# Mutational analysis of a nanobody designed against Immunity protein 22

The target was Immunity protein 22 from Enterobacteriaceae.

Target sequence: MSRDFSVYLHAAKMPAPPAWRAEIKQQGFACDLDDDFDPLTFSGFLPCPVEEKISGFEYYARELDDDDFAELDGVQPFNYSITFCAGSRPAETMAALAAASCLAKLSGGVLYDFYSGEMILAEHAVEWAKSQTA

Starting nanobody, numbered sequentially along the chain: ELQLVESGGGLVQAGGSLTVSCAASGRTSSILVMAWSRQAPGKERELVAGINLDGTTKYADTVKGRFTISRDNAKNTLYLQMNSLKPEDTAMYYCAAFALPPSPPGGPYRYWGQGTQVTVSG

Predicted starting complex, target first:
């Protein structure tokens, strides 16, 4: 079953892709994020091989609409969303979970699982993601 | 879907205190920010206070130091404690939530309650 996730973050907190790739490995996820892309402008398939098997997810970077948040300036911590659309294979879901959770952790953002409707805070994102892959 | 219901409004004397509440139901786990706005007769709606997921708050300058926004996540309830009330605080107080949509891709949507009237006399 396919799974889609979003990470909501402030663009100023977006990690460099090599740091993001390194965090995925540091956390013990068995996938290897392609780190040659611009995380704020890229859209398309982002390779993230799992144990040397082909894997990855569709990646969509989007600036949030400032008009909707103008009156909440100073309380709304996020101005960007990154959406990860994983296919039905377990390796694709695991790649998306690893990437999204580590992005949330590094950025101080929130992870949203559209399938379950759960919103996961940055400090819980990696632990939550590991519970989804066990 | 996400629903917001305000309560606790009423008539209070100048210098008094009042707490208004907003009960959220439905897709409450998708809420990013909750806020109170108010609208006095003949005036535009204005933000009063907001609170995000990590508890960071913002207050309009006109209420700073007098009003406190807080949130009980276990009850999915937003509160506004209003102290040292003035006649100019008289308004309909609206609960707002900015919440994620039910399906991707999309940005947050703004949801409103029906409002609760606060009237400050004296």
């Amino acid at each position: 079953m396919s799974r889609d996730f979003s990470v909501y973050l402030h663009a100023a907190k977006m990690p460099a892709p090599p740091a993001w790739r390194a965090e995925i490995k540091q956390q013990g996820f068995a996938c290897d994020l392609d780190d040659d892309f611009d995380p704020l402008t890229f859209s398309g398939f982002l390779p993230c091989p799992v144990e040397e098997k082909i894997s990855g997810f569709e990646y969509y970077a989007r600036e949030l609409d400032d008009d909707d948040f103008a009156e909440l300036d100073g309380v709304q911590p996020f101005n960007y969303s990154i959406t990860f659309c994983a296919g039905s294979r377990p390796a694709e879901t695991m790649a998306a979970l690893a990437a999204a959770s580590c992005l949330a952790k590094l950025s101080g953002g929130v992870l949203y699982d559209f399938y379950s409707g759960e919103m996961i805070l940055a400090e819980h994102a990696v632990e939550w993601a590991k519970s989804q892959t066990a | 879907e996400l629903q917001l219901v305000e309560s606790g409004g009423g008539l209070v004397q100048a210098g008094g205190s009042l707490t208004v509440s907003c009960a959220a139901s439905g897709r409450t786990s998708s809420i990013l920010v909750m806020a109170w706005s108010r609208q006095a007769p003949g005036k535009e709606r204005e933000l009063v206070a907001g609170i995000n997921l990590d508890g960071t708050t913002k207050y309009a300058d006109t209420v700073k130091g007098r009003f406190t926004i807080s949130r009980d996540n276990a009850k999915n309830t937003l509160y506004l404690q209003m102290n040292s009330l003035k006649p100019e605080d008289t308004a309909m107080y609206y609960c707002a939530a900015f919440a994620l949509p039910p399906s991707p891709p999309g940005g947050p949507y703004r949801y409103w309650g029906q409002g609760t009237q606060v009237t400050v006399s004296g």

All structures and binding effects described here were computed, and none was measured experimentally.

## Round 1: P108L

When the binder underwent P108L, its complex with the target was predicted to form more readily. In CDR3, Pro108 had rested against target Leu64 and Phe69, whereas leucine lay against Tyr8 and Phe69. Nearby, the backbone of binder Gly106 switched its hydrogen bonding from target Tyr8 to Arg62 and Thr83, and binder Gly107 took over the bond to Tyr8. Removing the rigid proline may have let the loop settle against the target's strands. This variant became the working design.

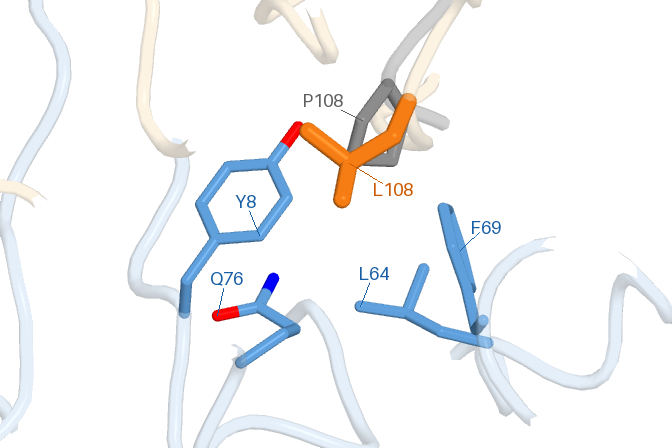
P108L beside target Tyr8, Leu64, Phe69 and Gln76, with the old side chain gray, the new one orange and target residues blue. Dashes in these pictures mark polar contacts in a single prediction; a bond that most other predictions lack is treated as absent in the text.

## Round 2: P104R

For the P104R variant, predicted binding remained about the same. Pro104 in CDR3 had contacted target Asp4 and Phe114, while arginine only grazed Phe114. Binder Pro101 and Pro105 moved against Phe114, possibly offsetting this and other lost contacts. The mutation was not carried forward.

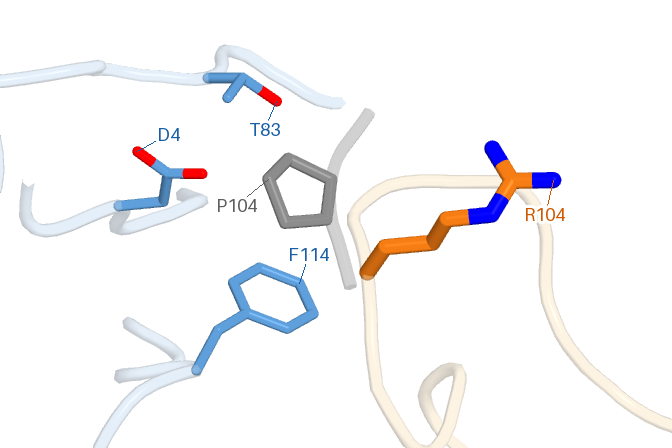
P104R with target Asp4, Thr83 and Phe114.

## Round 3: L100Y

Once L100Y was in the sequence, computed affinity was lower. Leucine and tyrosine at this CDR3 position both met target Tyr8, Tyr112 and Met119, so the contacts did not explain the decline. A rigid aromatic ring may fit this hydrophobic patch less well. Leu100 was retained.

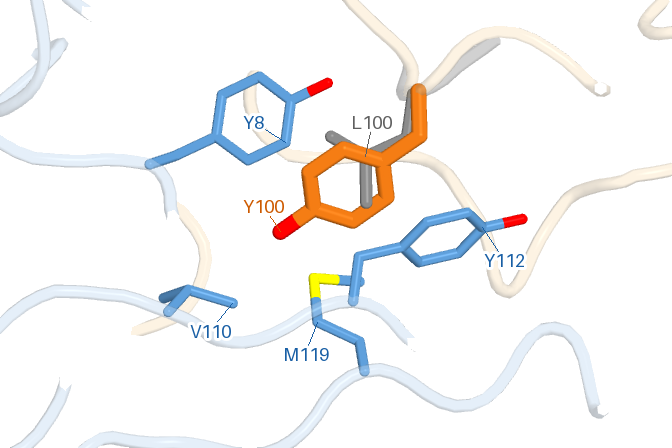
L100Y with target Tyr8, Val110, Tyr112 and Met119.

## Round 4: G50R

The modelled interaction of the G50R variant was far weaker than that of the working design. Gly50 in CDR2 had made only glancing contact with target Val75, and the arginine variant could not be positioned with confidence. A long, charged side chain may be hard to accommodate beside this nonpolar surface. Gly50 was kept.

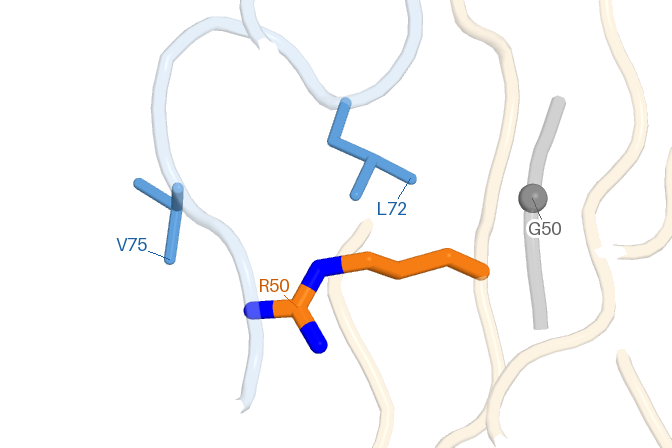
G50R with target Leu72 and Val75.

## Round 5: L108F

Introduced into the binder, L108F compromised predicted affinity. Phenylalanine preserved the leucine's contact with target Phe69 but not with Tyr8, and binder Val33 parted from target Gln76. Leucine's branched shape probably suited the space between the target's rings better than another ring did. The working design was unchanged.

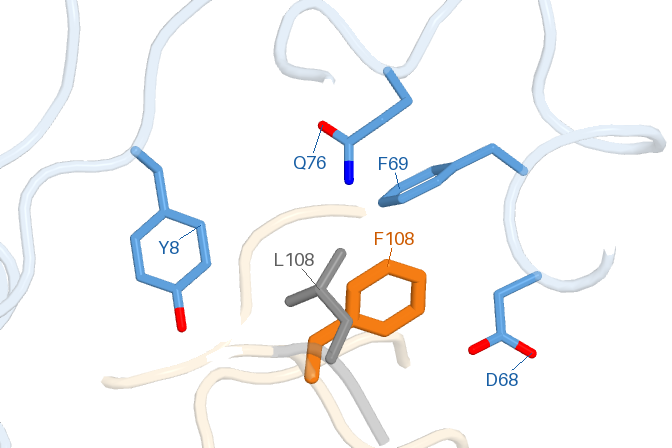
L108F with target Tyr8, Asp68, Phe69 and Gln76.

## Round 6: G107I

With G107I in the binder, the complex was expected to form less readily. Isoleucine leaned on target Arg62, but the backbone hydrogen bond from this CDR3 position to target Tyr8 disappeared, as did those from binder Gly106 to target Arg62 and Thr83. The loop may need a backbone conformation that glycine adopts most easily. Gly107 stayed.

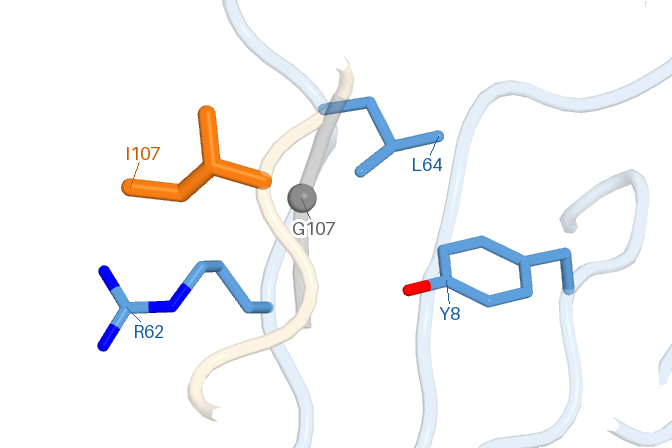
G107I with target Tyr8, Arg62 and Leu64.

## Round 7: P102W/G106T

For the P102W/G106T variant, predicted binding deteriorated. Within CDR3, Pro102 had only brushed target Phe114, and tryptophan did little more, skimming Tyr112 and Phe114. Binder Thr106 lay against target Arg62 without the glycine's backbone hydrogen bonds to Arg62 and Thr83. Hydrogen bonds from binder Gly107 to target Tyr8 and from binder Lys58 to target Glu71 were also lost. These losses offered a plausible cause, although neither mutation was tested alone. Neither was kept.

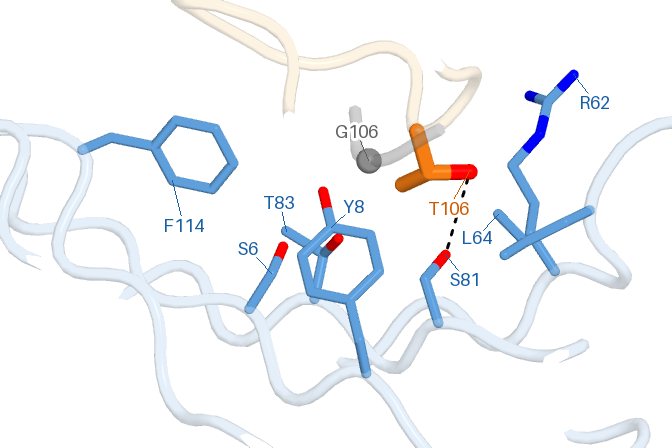
G106T with target Ser6, Tyr8, Arg62, Ser81 and Thr83 among the surrounding residues.

## Round 8: G50Y/L108V

Once G50Y/L108V was in place, modelled affinity fell. Tyr50 in CDR2 reached target Leu72 and Val75, but neighbouring binder Asn52 lost its hydrogen bond and packing with Val75, suggesting crowding. In CDR3, the shorter Val108 held target Phe69 but no longer reached Tyr8. New contacts from binder Arg110 and Trp112 to target Glu71 evidently did not compensate. Either mutation could have been responsible, and both were dropped.

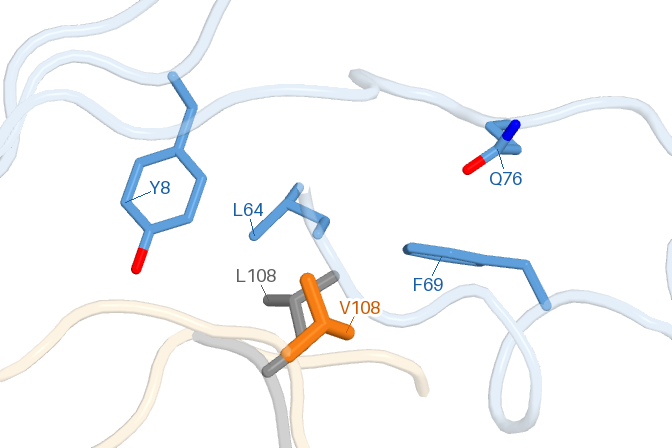
L108V with target Tyr8, Leu64, Phe69 and Gln76.

## Round 9: D54F

The predicted interaction of the D54F variant gained greatly in strength over the working design. Asp54 in CDR2 had lacked a stable partner, whereas phenylalanine settled against Pro77 and Phe78 in a target loop. Binder Leu53 shifted from target Met119 to Pro77, binder Leu32 reached target Tyr8, and binder Val33 left target Leu72 and Gln76. Aromatic rings pair well with proline and with each other, so covering this nonpolar patch probably explained the gain. D54F entered the working design.

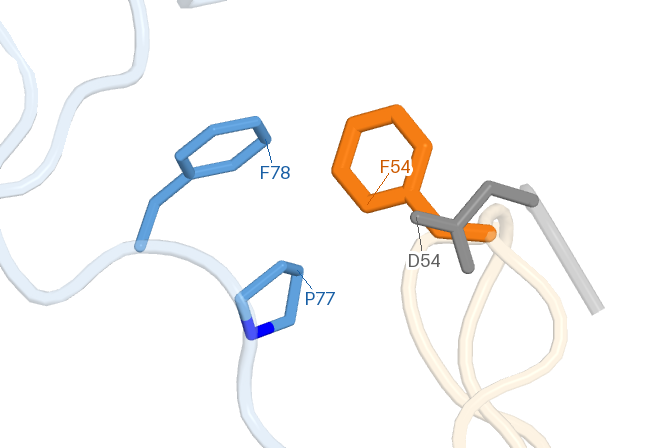
D54F with target Pro77 and Phe78.

## Round 10: G106D

Introduced into the binder, G106D reduced computed affinity. Glycine had bonded to target Arg62 and Thr83 through its backbone. Aspartate kept the backbone bond to Arg62, formed a salt bridge with it, hydrogen-bonded to target Ser6, Ser81 and Thr83, and touched Tyr8. Elsewhere, binder Ser29, Leu32 and Phe98 lost contacts with target Gly117, Tyr8 and Phe69, respectively. Those losses, or the cost of stripping water from a carboxylate, may have outweighed the local gains. The variant was set aside.

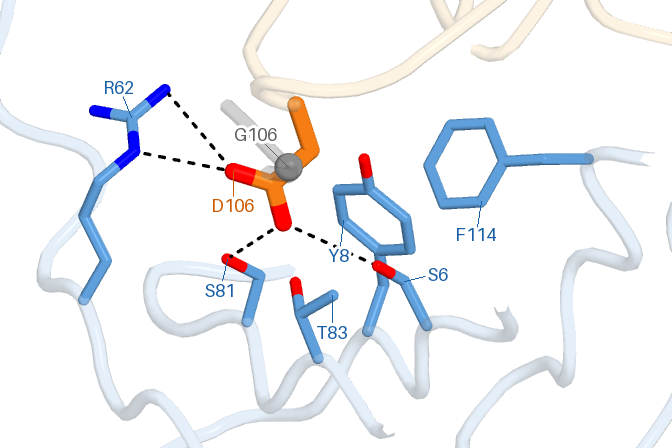
G106D with target Ser6, Tyr8, Arg62, Ser81, Thr83 and Phe114.

## Round 11: R27L/G107K

When the binder underwent R27L/G107K, the complex was predicted to form less readily. Arg27 in CDR1 had lightly touched target Tyr112, and leucine found no lasting contact. Binder Lys107 formed salt bridges with target Asp65 and Asp68 but gave up the glycine's backbone hydrogen bonds to Tyr8 and Ser81. Binder Gly106 also lost its bond to target Thr83. The pattern resembled G107I, although an effect of R27L could not be excluded. Neither mutation was retained.

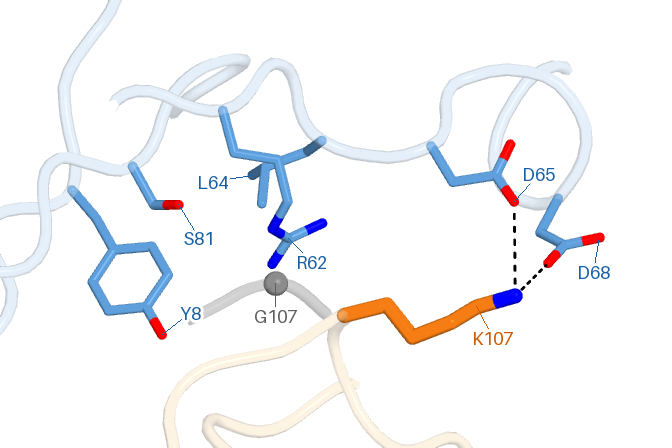
G107K with target Tyr8, Arg62, Leu64, Asp65, Asp68 and Ser81.

## Round 12: F98L/G106D

For the F98L/G106D variant, predicted binding improved. Phe98 in CDR3 had contacted target Phe69 and Leu72, while leucine met Phe69 and Gln76. Binder Val33, Ala35 and Leu47 also closed around target Phe69, although binder Ser29 and Leu32 lost contacts. Binder Asp106 replaced the glycine's backbone bonds with a salt bridge to target Arg62 and hydrogen bonds to Ser81 and Thr83.

Because G106D alone had been unfavorable in the same background, F98L appeared to make the difference, by itself or in concert with the aspartate. The smaller side chain may have made room for target Phe69. Both mutations were carried forward.

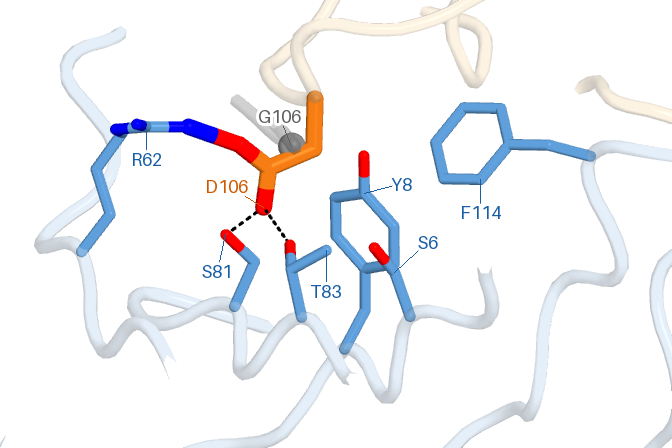
G106D in the double variant, with target Ser6, Tyr8, Arg62, Ser81, Thr83 and Phe114.

## Round 13: L100W

Once L100W was in the sequence, expected affinity was lower. Tryptophan kept the leucine's contacts with target Tyr8, Tyr112 and Met119 and extended to Phe78 and Val110. However, hydrogen bonds from binder Pro101 to target Tyr112 and from binder Asp106 to target Ser81 and Thr83 were lost. Together with L100Y, this suggested that large aromatic side chains overfilled the site. Leu100 remained.

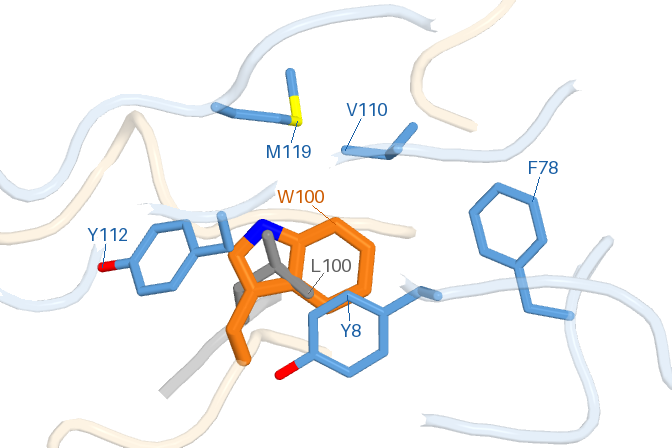
L100W with target Tyr8, Phe78, Val110, Tyr112 and Met119.

## Round 14: N52D

The modelled interaction of the N52D variant lost strength against the working design. Asn52 in CDR2 had lain against target Val75 and hydrogen-bonded to its backbone, whereas aspartate contacted only Pro77. An amide can donate a hydrogen bond and a carboxylate cannot, which probably mattered here. Asn52 was kept.

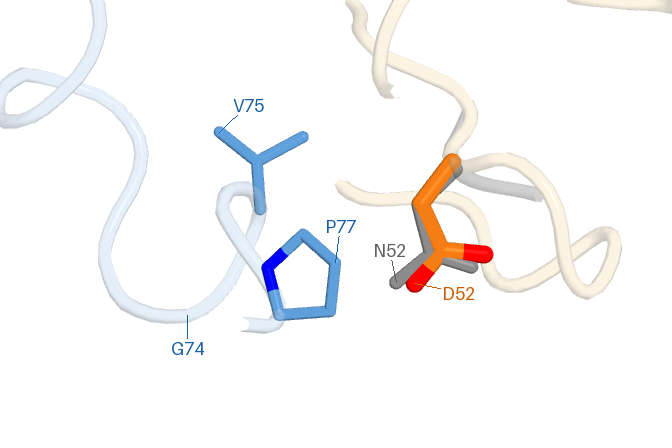
N52D with target Gly74, Val75 and Pro77.

## Round 15: P105E

Introduced into the binder, P105E improved predicted affinity. Pro105 in CDR3 had made no persistent contact, but the backbones of Glu105 and its neighbour Asp106 now hydrogen-bonded to target Arg62, and binder Pro104 met target Asp4. In exchange, Asp106 lost its salt bridge to Arg62, and binder Pro101 left target Tyr112 and Phe114. The benefit may have come from a rearranged backbone more than from the added charge. P105E was adopted.

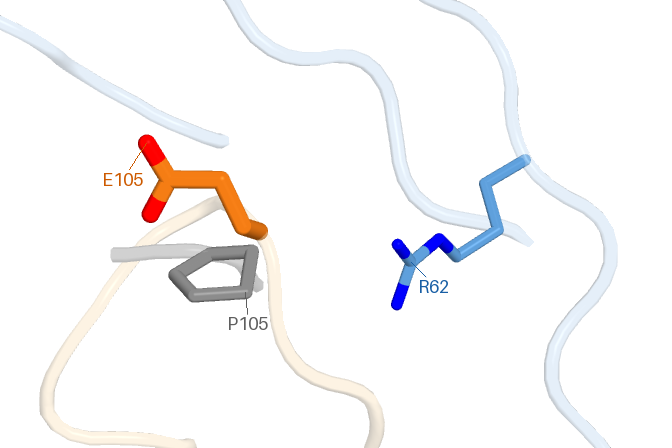
P105E with target Arg62.

## Final design and interface requirements

The best design of the series carried D54F/F98L/P105E/G106D/P108L. It was predicted to bind far better than the starting nanobody, and its interface was modelled with confidence.

Final sequence: ELQLVESGGGLVQAGGSLTVSCAASGRTSSILVMAWSRQAPGKERELVAGINLFGTTKYADTVKGRFTISRDNAKNTLYLQMNSLKPEDTAMYYCAALALPPSPEDGLYRYWGQGTQVTVSG

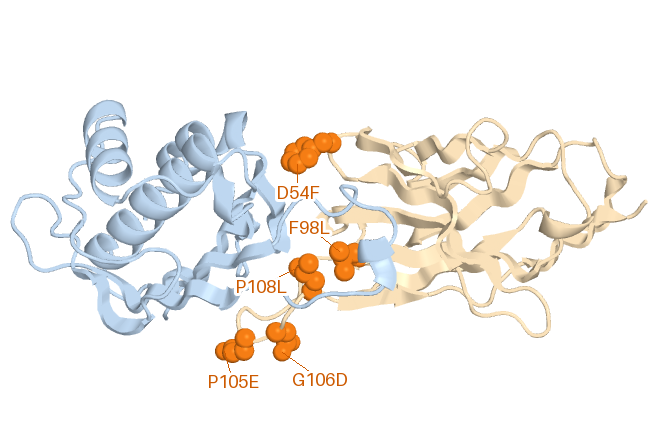
The whole final complex, with the target pale blue, the binder pale orange and side chains that differ from the start as orange spheres.

The predictions favored hydrophobic side chains matched in size to each patch. The largest gain came from an aromatic ring at binder position 54, against target Pro77 and Phe78. In CDR3, leucine was preferred to the aromatics tried: at 98 (alongside Asp106) against target Phe69, at 100 against target Tyr8, Tyr112 and Met119, and at 108 against target Tyr8.

The favored polar contacts largely involved backbone atoms. An amide at binder position 52 engaged the main chain of target Val75, while the backbones of binder Glu105 and Asp106 bonded to target Arg62. Binder position 104 tolerated arginine, but every variant replacing Gly50 or Gly107 fared worse. The predictions thus argued against bulk at those glycines, aromatics at 100 or 108, and a carboxylate at 52, and against accepting new side-chain contacts without checking what they displaced.